Q: The target is a putative bacterial pre-16S rRNA nuclease, with this sequence: MRILAIDYGRKKCGIAITDKENKVVIPYGIIKTSEIFEKLKEIINQKGIKKIVIGLPLSLSGKEVEITKDVYNFKEKIEKKFHLEVILFDERMTSKIFKEKNSDDLSAMVILENYLKFSKIQKSS

The starting design is a 93-residue minibinder: SPKKIAKKFKKEVKKVYKKYKKENDDDDDDDFLVLAKRSSDGSLRIYIINVPDKNDELLKKLEKKLKKKGFKLYEAMPFEGRITLVWVRDVDQ

Predicted starting complex, target first:
């Protein structure tokens, strides 16, 4: 059972997935947004994706920015089409490690790594 | 230091890739990436990202280099003619 993360953009989306044990995050690829649903269908089936994490873009003060609405709509479309659990993960808690020459799949990797760290904290009680 | 280790292996992997490009007269500026991270259990992970997946010569050279340094292949993830590899070395190494 793998988890998939998406760094949503209006033109392209970055994708990262976990290994089967959810221990290692692998940057997977970059997909044109116009093709995202067809490609997600293939990936979900081939890799056995059971959960999707999407980065939630907010301003530093926590306010919605222009693309935030597109992300909400994207989440709803995924839930309707694939019937998978979809988590929005607040990107304000991520490090700016890849500030230069960043690719979208590396951004998705960071989202998924931070989500997994958060999940460990919630389970450690 | 994970940053020092990452820099060292990044340099070594780039040497293999540069040599391959010269030997095959390949002037393509494909952006592959090498990352190194320490996992929570202290093991080292080397990510070799977005390398051509049908280039057996390059992949064999990378494998030989990394196995010699004590790394084991943990995951191989092909996508659209490219492959991303994750190599892991345990803390005891």
């Amino acid at each position: 059972m793998r988890i998939l993360a998406i760094d949503y953009g209006r033109k392209k989306c970055g994708i990262a997935i976990t290994d089967k044990e959810n221990k290692v995050v692998i940057p997977y690829g970059i997909i044109k947004t116009s093709e995202i649903f067809e490609k997600l269908k293939e990936i979900i089936n081939q890799k056995g994706i059971k959960k999707i994490v999407i980065g939630l873009p907010l301003s530093l003060s926590g306010k919605e920015v222009e693309i935030t609405k597109d992300v909400y709509n994207f989440k709803e479309k995924i839930e309707k089409k694939f019937h998978l659990e979809v988590i929005l993960f607040d990107e304000r808690m991520t490090s700016k490690i890849f500030k230069e020459k960043n690719s979208d799949d590396l951004s998705a990797m960071v989202i998924l790594e931070n989500y997994l760290k958060f999940s460990k904290i919630q389970k450690s009680s | 230091s994970p940053k020092k280790i990452a820099k060292k292996f990044k340099k070594e992997v780039k040497k293999v890739y540069k040599k391959y490009k010269k030997e095959n007269d390949d002037d393509d500026d494909d952006d592959f990436l090498v990352l190194a991270k320490r996992s929570s259990d202290g093991s080292l992970r080397i990510y070799i990202i977005n390398v051509p997946d049908k280039n057996d010569e390059l992949l064999k050279k990378l494998e030989k280099k990394l196995k010699k340094k004590g790394f084991k292949l943990y995951e191989a993830m092909p996508f659209e003619g490219r492959i991303t590899l994750v190599w892991v070395r345990d803390v005891d190494q």

Where do they meet?

A: The binder's four strands face a largely hydrophobic target patch: V24 in a loop, the strand from I26 to I31, and helical L106 and M109. Charged target residues R2, D19, K39 and E113 also take part. All structures and binding effects here are computed, with none observed experimentally.

Q: Is the variant with binder swaps D31→E, Y47→I and T84→S favourable for binding?

A: Yes, it is predicted to be favourable, and becomes the incumbent. On strand 2, Y47 lies against target V24, P27 and M109, whereas I47 has no lasting partner. On strand 4, T84 rests on target I26, which S84 only grazes. Loop position 31 makes no stable contact either way. Binder L35 now reaches target P27, and binder K37 and S40 hydrogen-bond to the target backbone, so smaller side chains may let the binder settle differently.

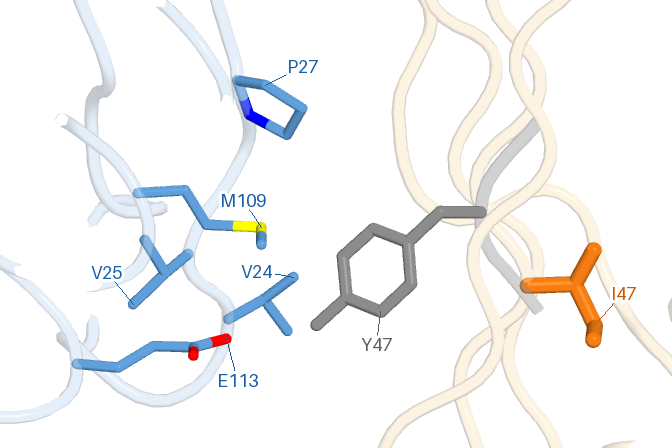
Binder Y47→I near target V24, P27 and M109, with the old side chain gray, the new one orange and target residues blue. Each close-up shows one of several predicted models, with close polar atoms joined by dashes; the discussion ignores those that don't recur across predictions.

Q: Hypothetically, would L33→I, I48→V and F79→L make binding worse or better?

A: Far worse, by prediction, with no reliable placement of the binder. In the incumbent, these strand residues cover hydrophobic surface: L33 meets target L106, I48 meets I26, and F79 spans Y28, G29, I31 and I43. Reshaping all three may spoil the fit.

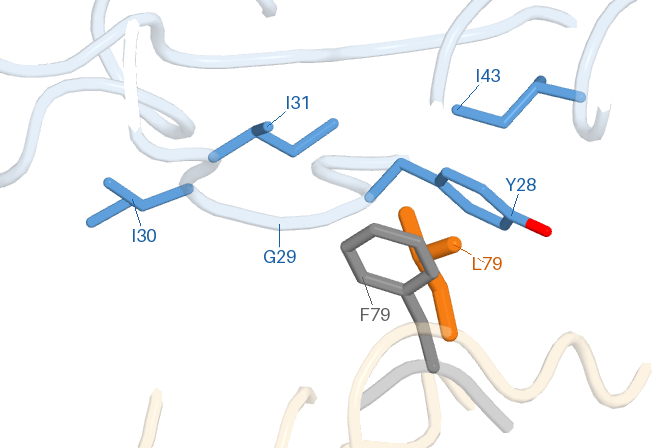
Binder F79→L near target Y28, G29, I31 and I43.

Q: Weaker or stronger: the binder with Y74→H and M77→L?

A: Much stronger in the model, so this is the new incumbent. Both sit on strand 3. H74 keeps the tyrosine's hydrogen bond to target D19 but gives up its packing against D19 and V24. L77 retains target I26 and Y28, dropping methionine's reach to I17 and K47. Compact side chains may seat more easily, though the contacts alone don't explain the gain.

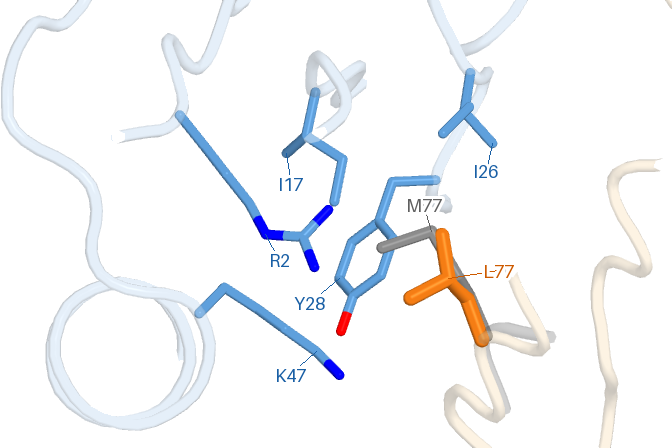
Binder M77→L among target I17, I26, Y28 and K47.

Q: Are K37→F, S40→E and S84→W favourable together?

A: No, the prediction is strongly unfavourable. On strand 1, F37 forfeits lysine's salt bridge to target E113 and hydrogen bond to the V25 backbone. Loop residue E40 trades serine's hydrogen bonds to the target's N22 and K23 backbone for a salt bridge with K120. W84 gains contact along target I26 to Y28, which apparently cannot offset the lost polar anchors.

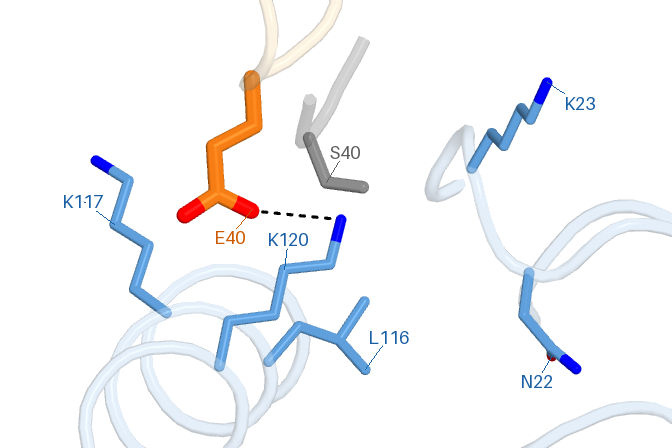
Binder S40→E with target N22, K23 and K120.

Q: Would L33→Q, E80→I and S84→A leave binding worse or better?

A: Much worse, as modelled, and the binder shifts. Q33 still meets target L106, but brings a polar amide to a hydrophobic partner. Loop residue I80 cannot keep glutamate's salt bridge to target K39, and A84 merely brushes I26. Binder K37 and S40 also lose hydrogen bonds to the target backbone.

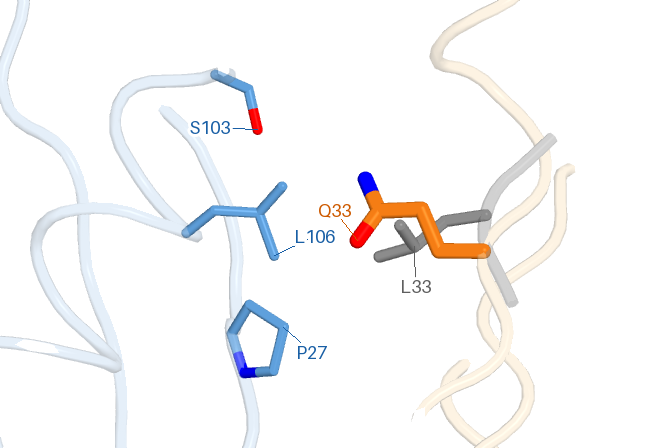
Binder L33→Q near target P27 and L106.

Q: Weaker or stronger with P52→A and F79→L?

A: The prediction is far weaker. L79 keeps target Y28 and G29 but loses I31 and I43, suggesting that the broad aromatic ring covers this patch better. Position 52 has no lasting target contact before or after, though removing a loop proline could loosen the binder itself.

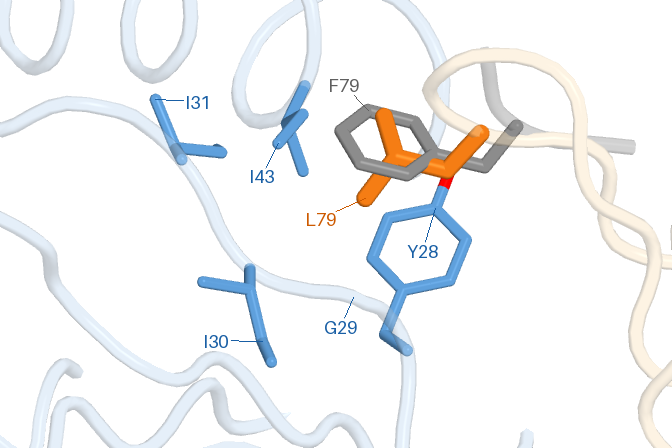
Binder F79→L beside target Y28, G29, I31 and I43.

Q: Is pairing S40→K with F79→L favourable?

A: No, it is expected to be highly unfavourable, and the binder finds no dependable position. The swaps replace the small serine bonded to the target's N22 and K23 backbone and the ring spanning Y28 to I31. With no trustworthy new contacts, the cause stays uncertain.

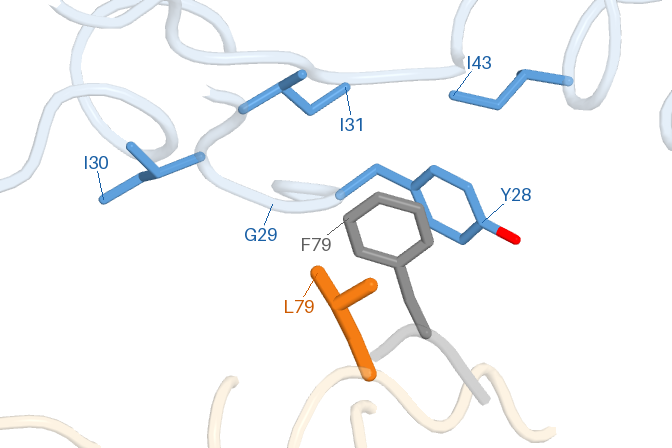
Binder F79→L with target Y28, G29, I31 and I43.

Q: Suppose L35→M and L77→R: worse or better?

A: Far worse in the prediction, again without a credible docked arrangement. L35, on strand 1, normally nestles against target P27, L106 and M109, and L77 against I26 and Y28. Arginine would put a charge on a hydrophobic patch, a plausible cost, though the methionine may contribute.

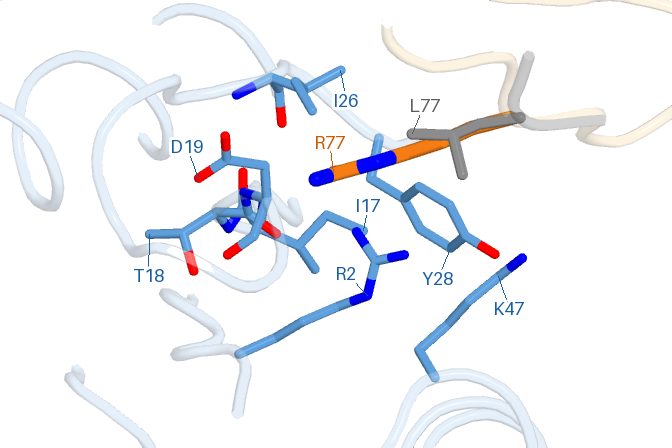
Binder L77→R near target I26 and Y28, with the variant laid onto the earlier design's pose.

Q: Weaker or stronger with I48→L and S84→K?

A: Much weaker, as computed. L48 loses isoleucine's contact with target I26. K84 stretches along target I26 to Y28 and hydrogen-bonds to the Y28 backbone, but binder L35 leaves target L106, and binder K37 and S40 lose backbone hydrogen bonds. A long side chain at 84 may push the interface out of register.

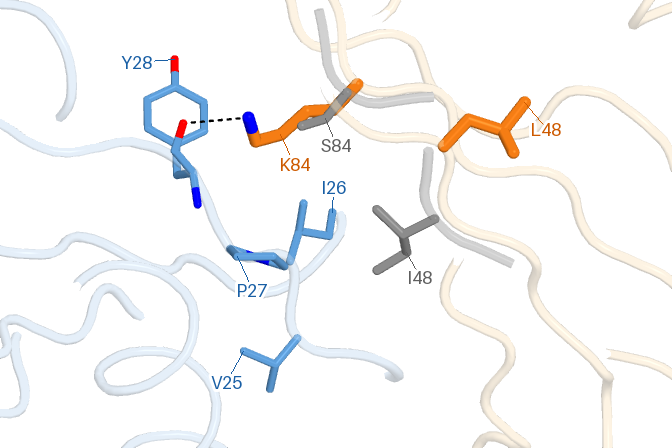
Binder S84→K and I48→L near target I26, P27 and Y28.

Q: Do S40→T and I48→L favour binding?

A: No, the model strongly disfavours them. T40 abandons the target's N22 and K23 backbone and only skims K120, while L48 again leaves I26. Binder R45 gains salt bridges to target D19 and E21, but binder L35 loses P27 and L106. Even conservative changes in branching seem able to unsettle this interface.

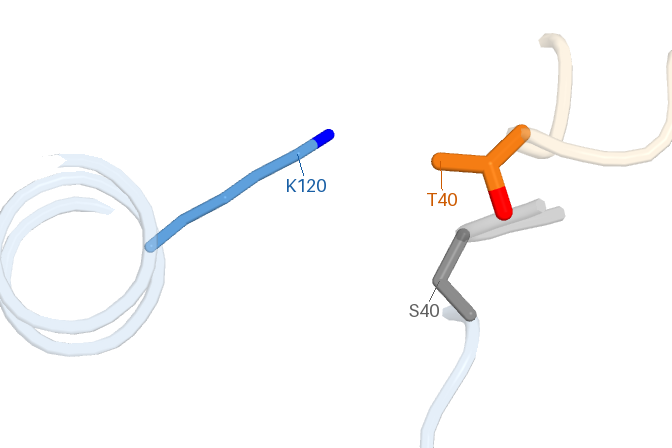
Binder S40→T near target K120, with the old binder laid onto the new pose.

Q: Would D41→G and L77→M make things worse or better?

A: Predicted binding is far worse. Loop residue D41 forms a salt bridge with target K23, which glycine cannot, and neighbouring S40 loses part of its hold too. M77 keeps target I26 and Y28 and adds I17. The lost bridge is a plausible cause, but this swap also reverses part of an earlier gain.

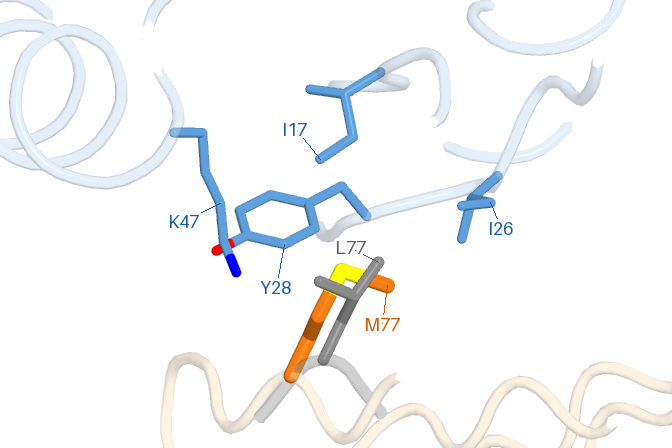
Binder L77→M among target I17, I26 and Y28.

Q: Weaker or stronger with S40→K, I46→V and F79→L?

A: Far weaker, the model says. K40 keeps a backbone-to-backbone hydrogen bond with target K23 and reaches L116, but loses serine's bond to N22. Binder D41 loses its bridge to K23. V46, on strand 2, still meets target V24, while L79 misses G29 and I31. Both regions appear to suffer.

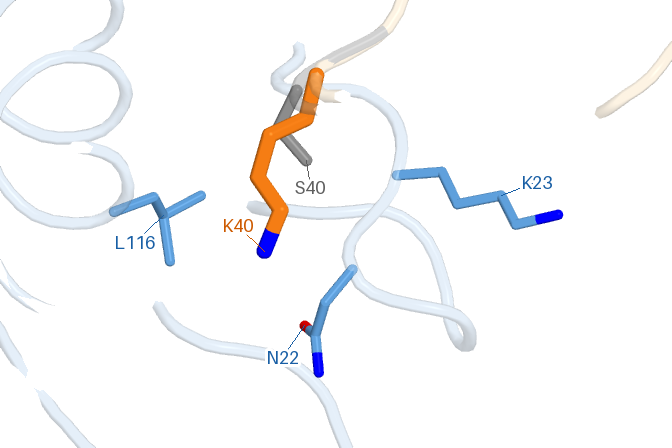
Binder S40→K with target N22, K23 and L116.

Q: Are R45→Y and N55→K favourable?

A: Yes, they are predicted to be favourable, and this variant takes over as incumbent. R45, on strand 2, has no stable partner in the previous design, whereas Y45 lies against target K23 and V24. A ring plausibly suits valine and lysine's hydrocarbon stem. Loop position 55 stays clear of the target. Binder I47 and I49 gain target I26 and P27, respectively, while binder S40 lets go.

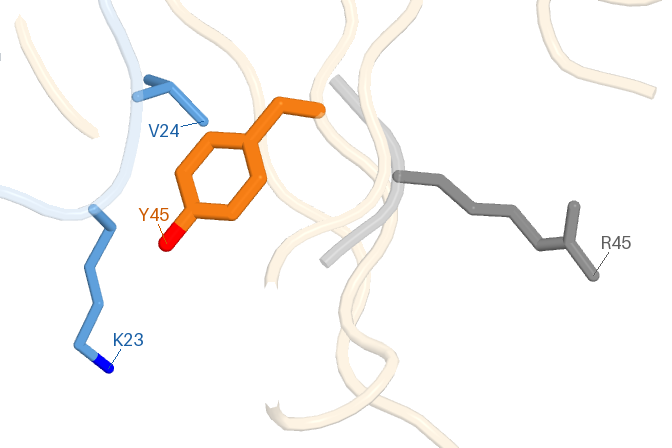
Binder R45→Y beside target K23 and V24.

Q: Hypothetically, are N50→L, P78→T and F79→K worse or better?

A: Worse, by prediction. Loop residue 50 loses its faint touch on target D105. T78 adds a hydrogen bond from its backbone to target Y28, which proline only brushes. K79 keeps Y28 and I31 but loses G29, and binder L33 leaves target L106. Poorer hydrophobic coverage may outweigh the new bond.

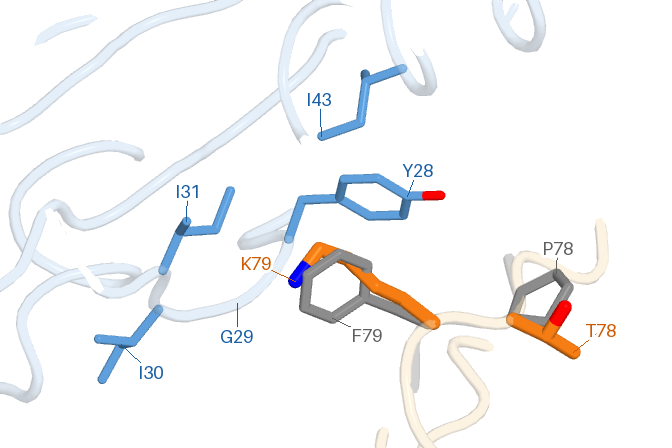
Binder F79→K and P78→T near target Y28, G29 and I31.

Q: Weaker or stronger with V13→M and V51→E?

A: Much weaker in the computation. Neither position, in the first helix and a loop respectively, holds the target before or after. Binder H74 does lose contacts with target D19 and K20. A disturbance within the binder's fold is possible, but direct contacts offer no explanation.

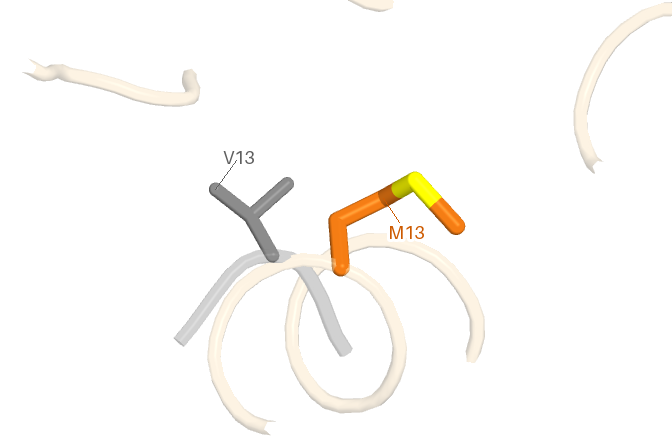
Binder V13→M, with the old binder laid onto the new pose and no target residue close enough to draw.

Q: On this incumbent, are S40→K and F79→L favourable?

A: No, they remain strongly unfavourable as modelled. S40 now has no stable partner, and K40 only grazes target K23 and L116. L79 keeps the ring's partners Y28, G29 and I31. The loss may arise elsewhere, since binder K37 and Y45 leave target V24, and binder I47 leaves I26.

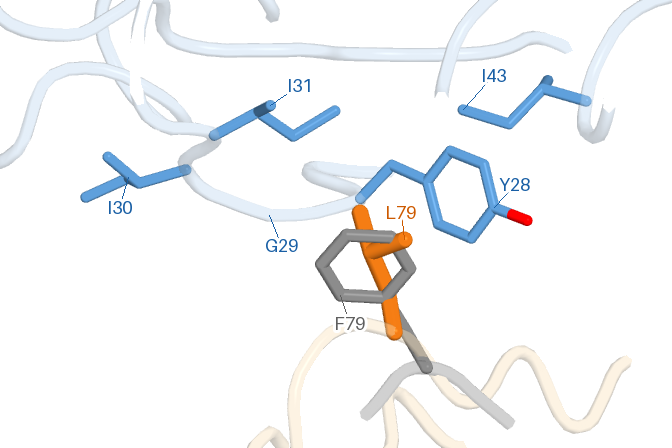
Binder F79→L against target Y28, G29 and I31.

Q: Would K14→E, L33→I and S40→K be worse or better?

A: Far worse is the prediction. Position 14, in the first helix, stays away from the target. I33 loses target L106 and just brushes D105, while the previously free position 40 now puts a positive charge near target K120, which may repel it. Binder D41 also loses its bridge to target K23.

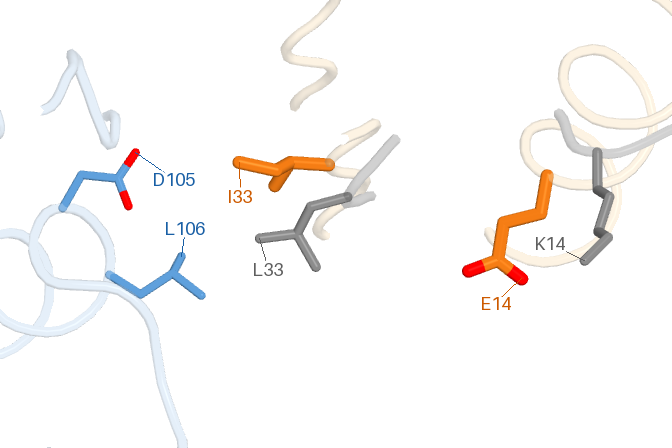
Binder L33→I and K14→E, with target D105 and L106.

Q: Weaker or stronger with L35→K and F79→I?

A: Predicted to be far weaker, with no convincing bound arrangement. L35 otherwise covers target P27 and M109, and F79 covers Y28, G29 and I31. A charge at one hydrophobic site and a smaller side chain at the other could each be costly.

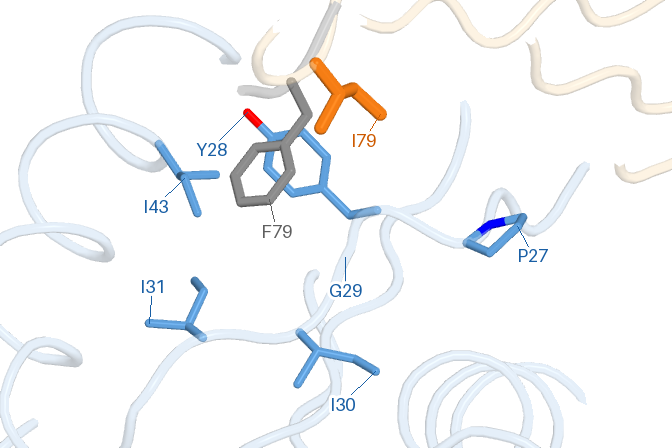
Binder F79→I near target Y28, G29 and I31.

Q: Which design is best overall?

A: The incumbent carrying D31→E, R45→Y, Y47→I, N55→K, Y74→H, M77→L and T84→S. Its modelled interface is confident, and it is predicted to bind far better than the start: SPKKIAKKFKKEVKKVYKKYKKENDDDDDDEFLVLAKRSSDGSLYIIIINVPDKKDELLKKLEKKLKKKGFKLHEALPFEGRISLVWVRDVDQ

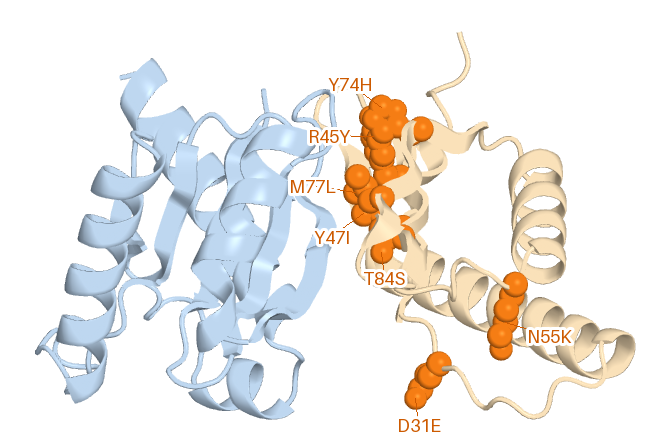
The final complex, with the target pale blue, the binder pale orange and side chains that differ from the start as orange spheres.

Q: What does this target want from a binder?

A: The predictions favour a hydrophobic centre. Binder L33 covers target L106, L35 covers P27 and M109, I47 and V86 meet I26, and I49 meets P27. Compact L77 sits against target I17, I26 and Y28, with aromatic F79 over Y28, G29 and I31, and Y45 against K23 and V24.

Around that, they favour complementary polar groups: binder K37 with target E113, D41 with K23, E75 with R2, E80 with K39, and H74 hydrogen-bonded to D19.

They disfavour variants that replace F79, L33, I48 or S40, put charge at 35 or 77, add bulk at 84, or remove the salt bridges at 37, 41 or 80. Swaps away from the target can cost predicted binding too. Since every variant combines swaps, these preferences are inferences, and no single swap is proven responsible.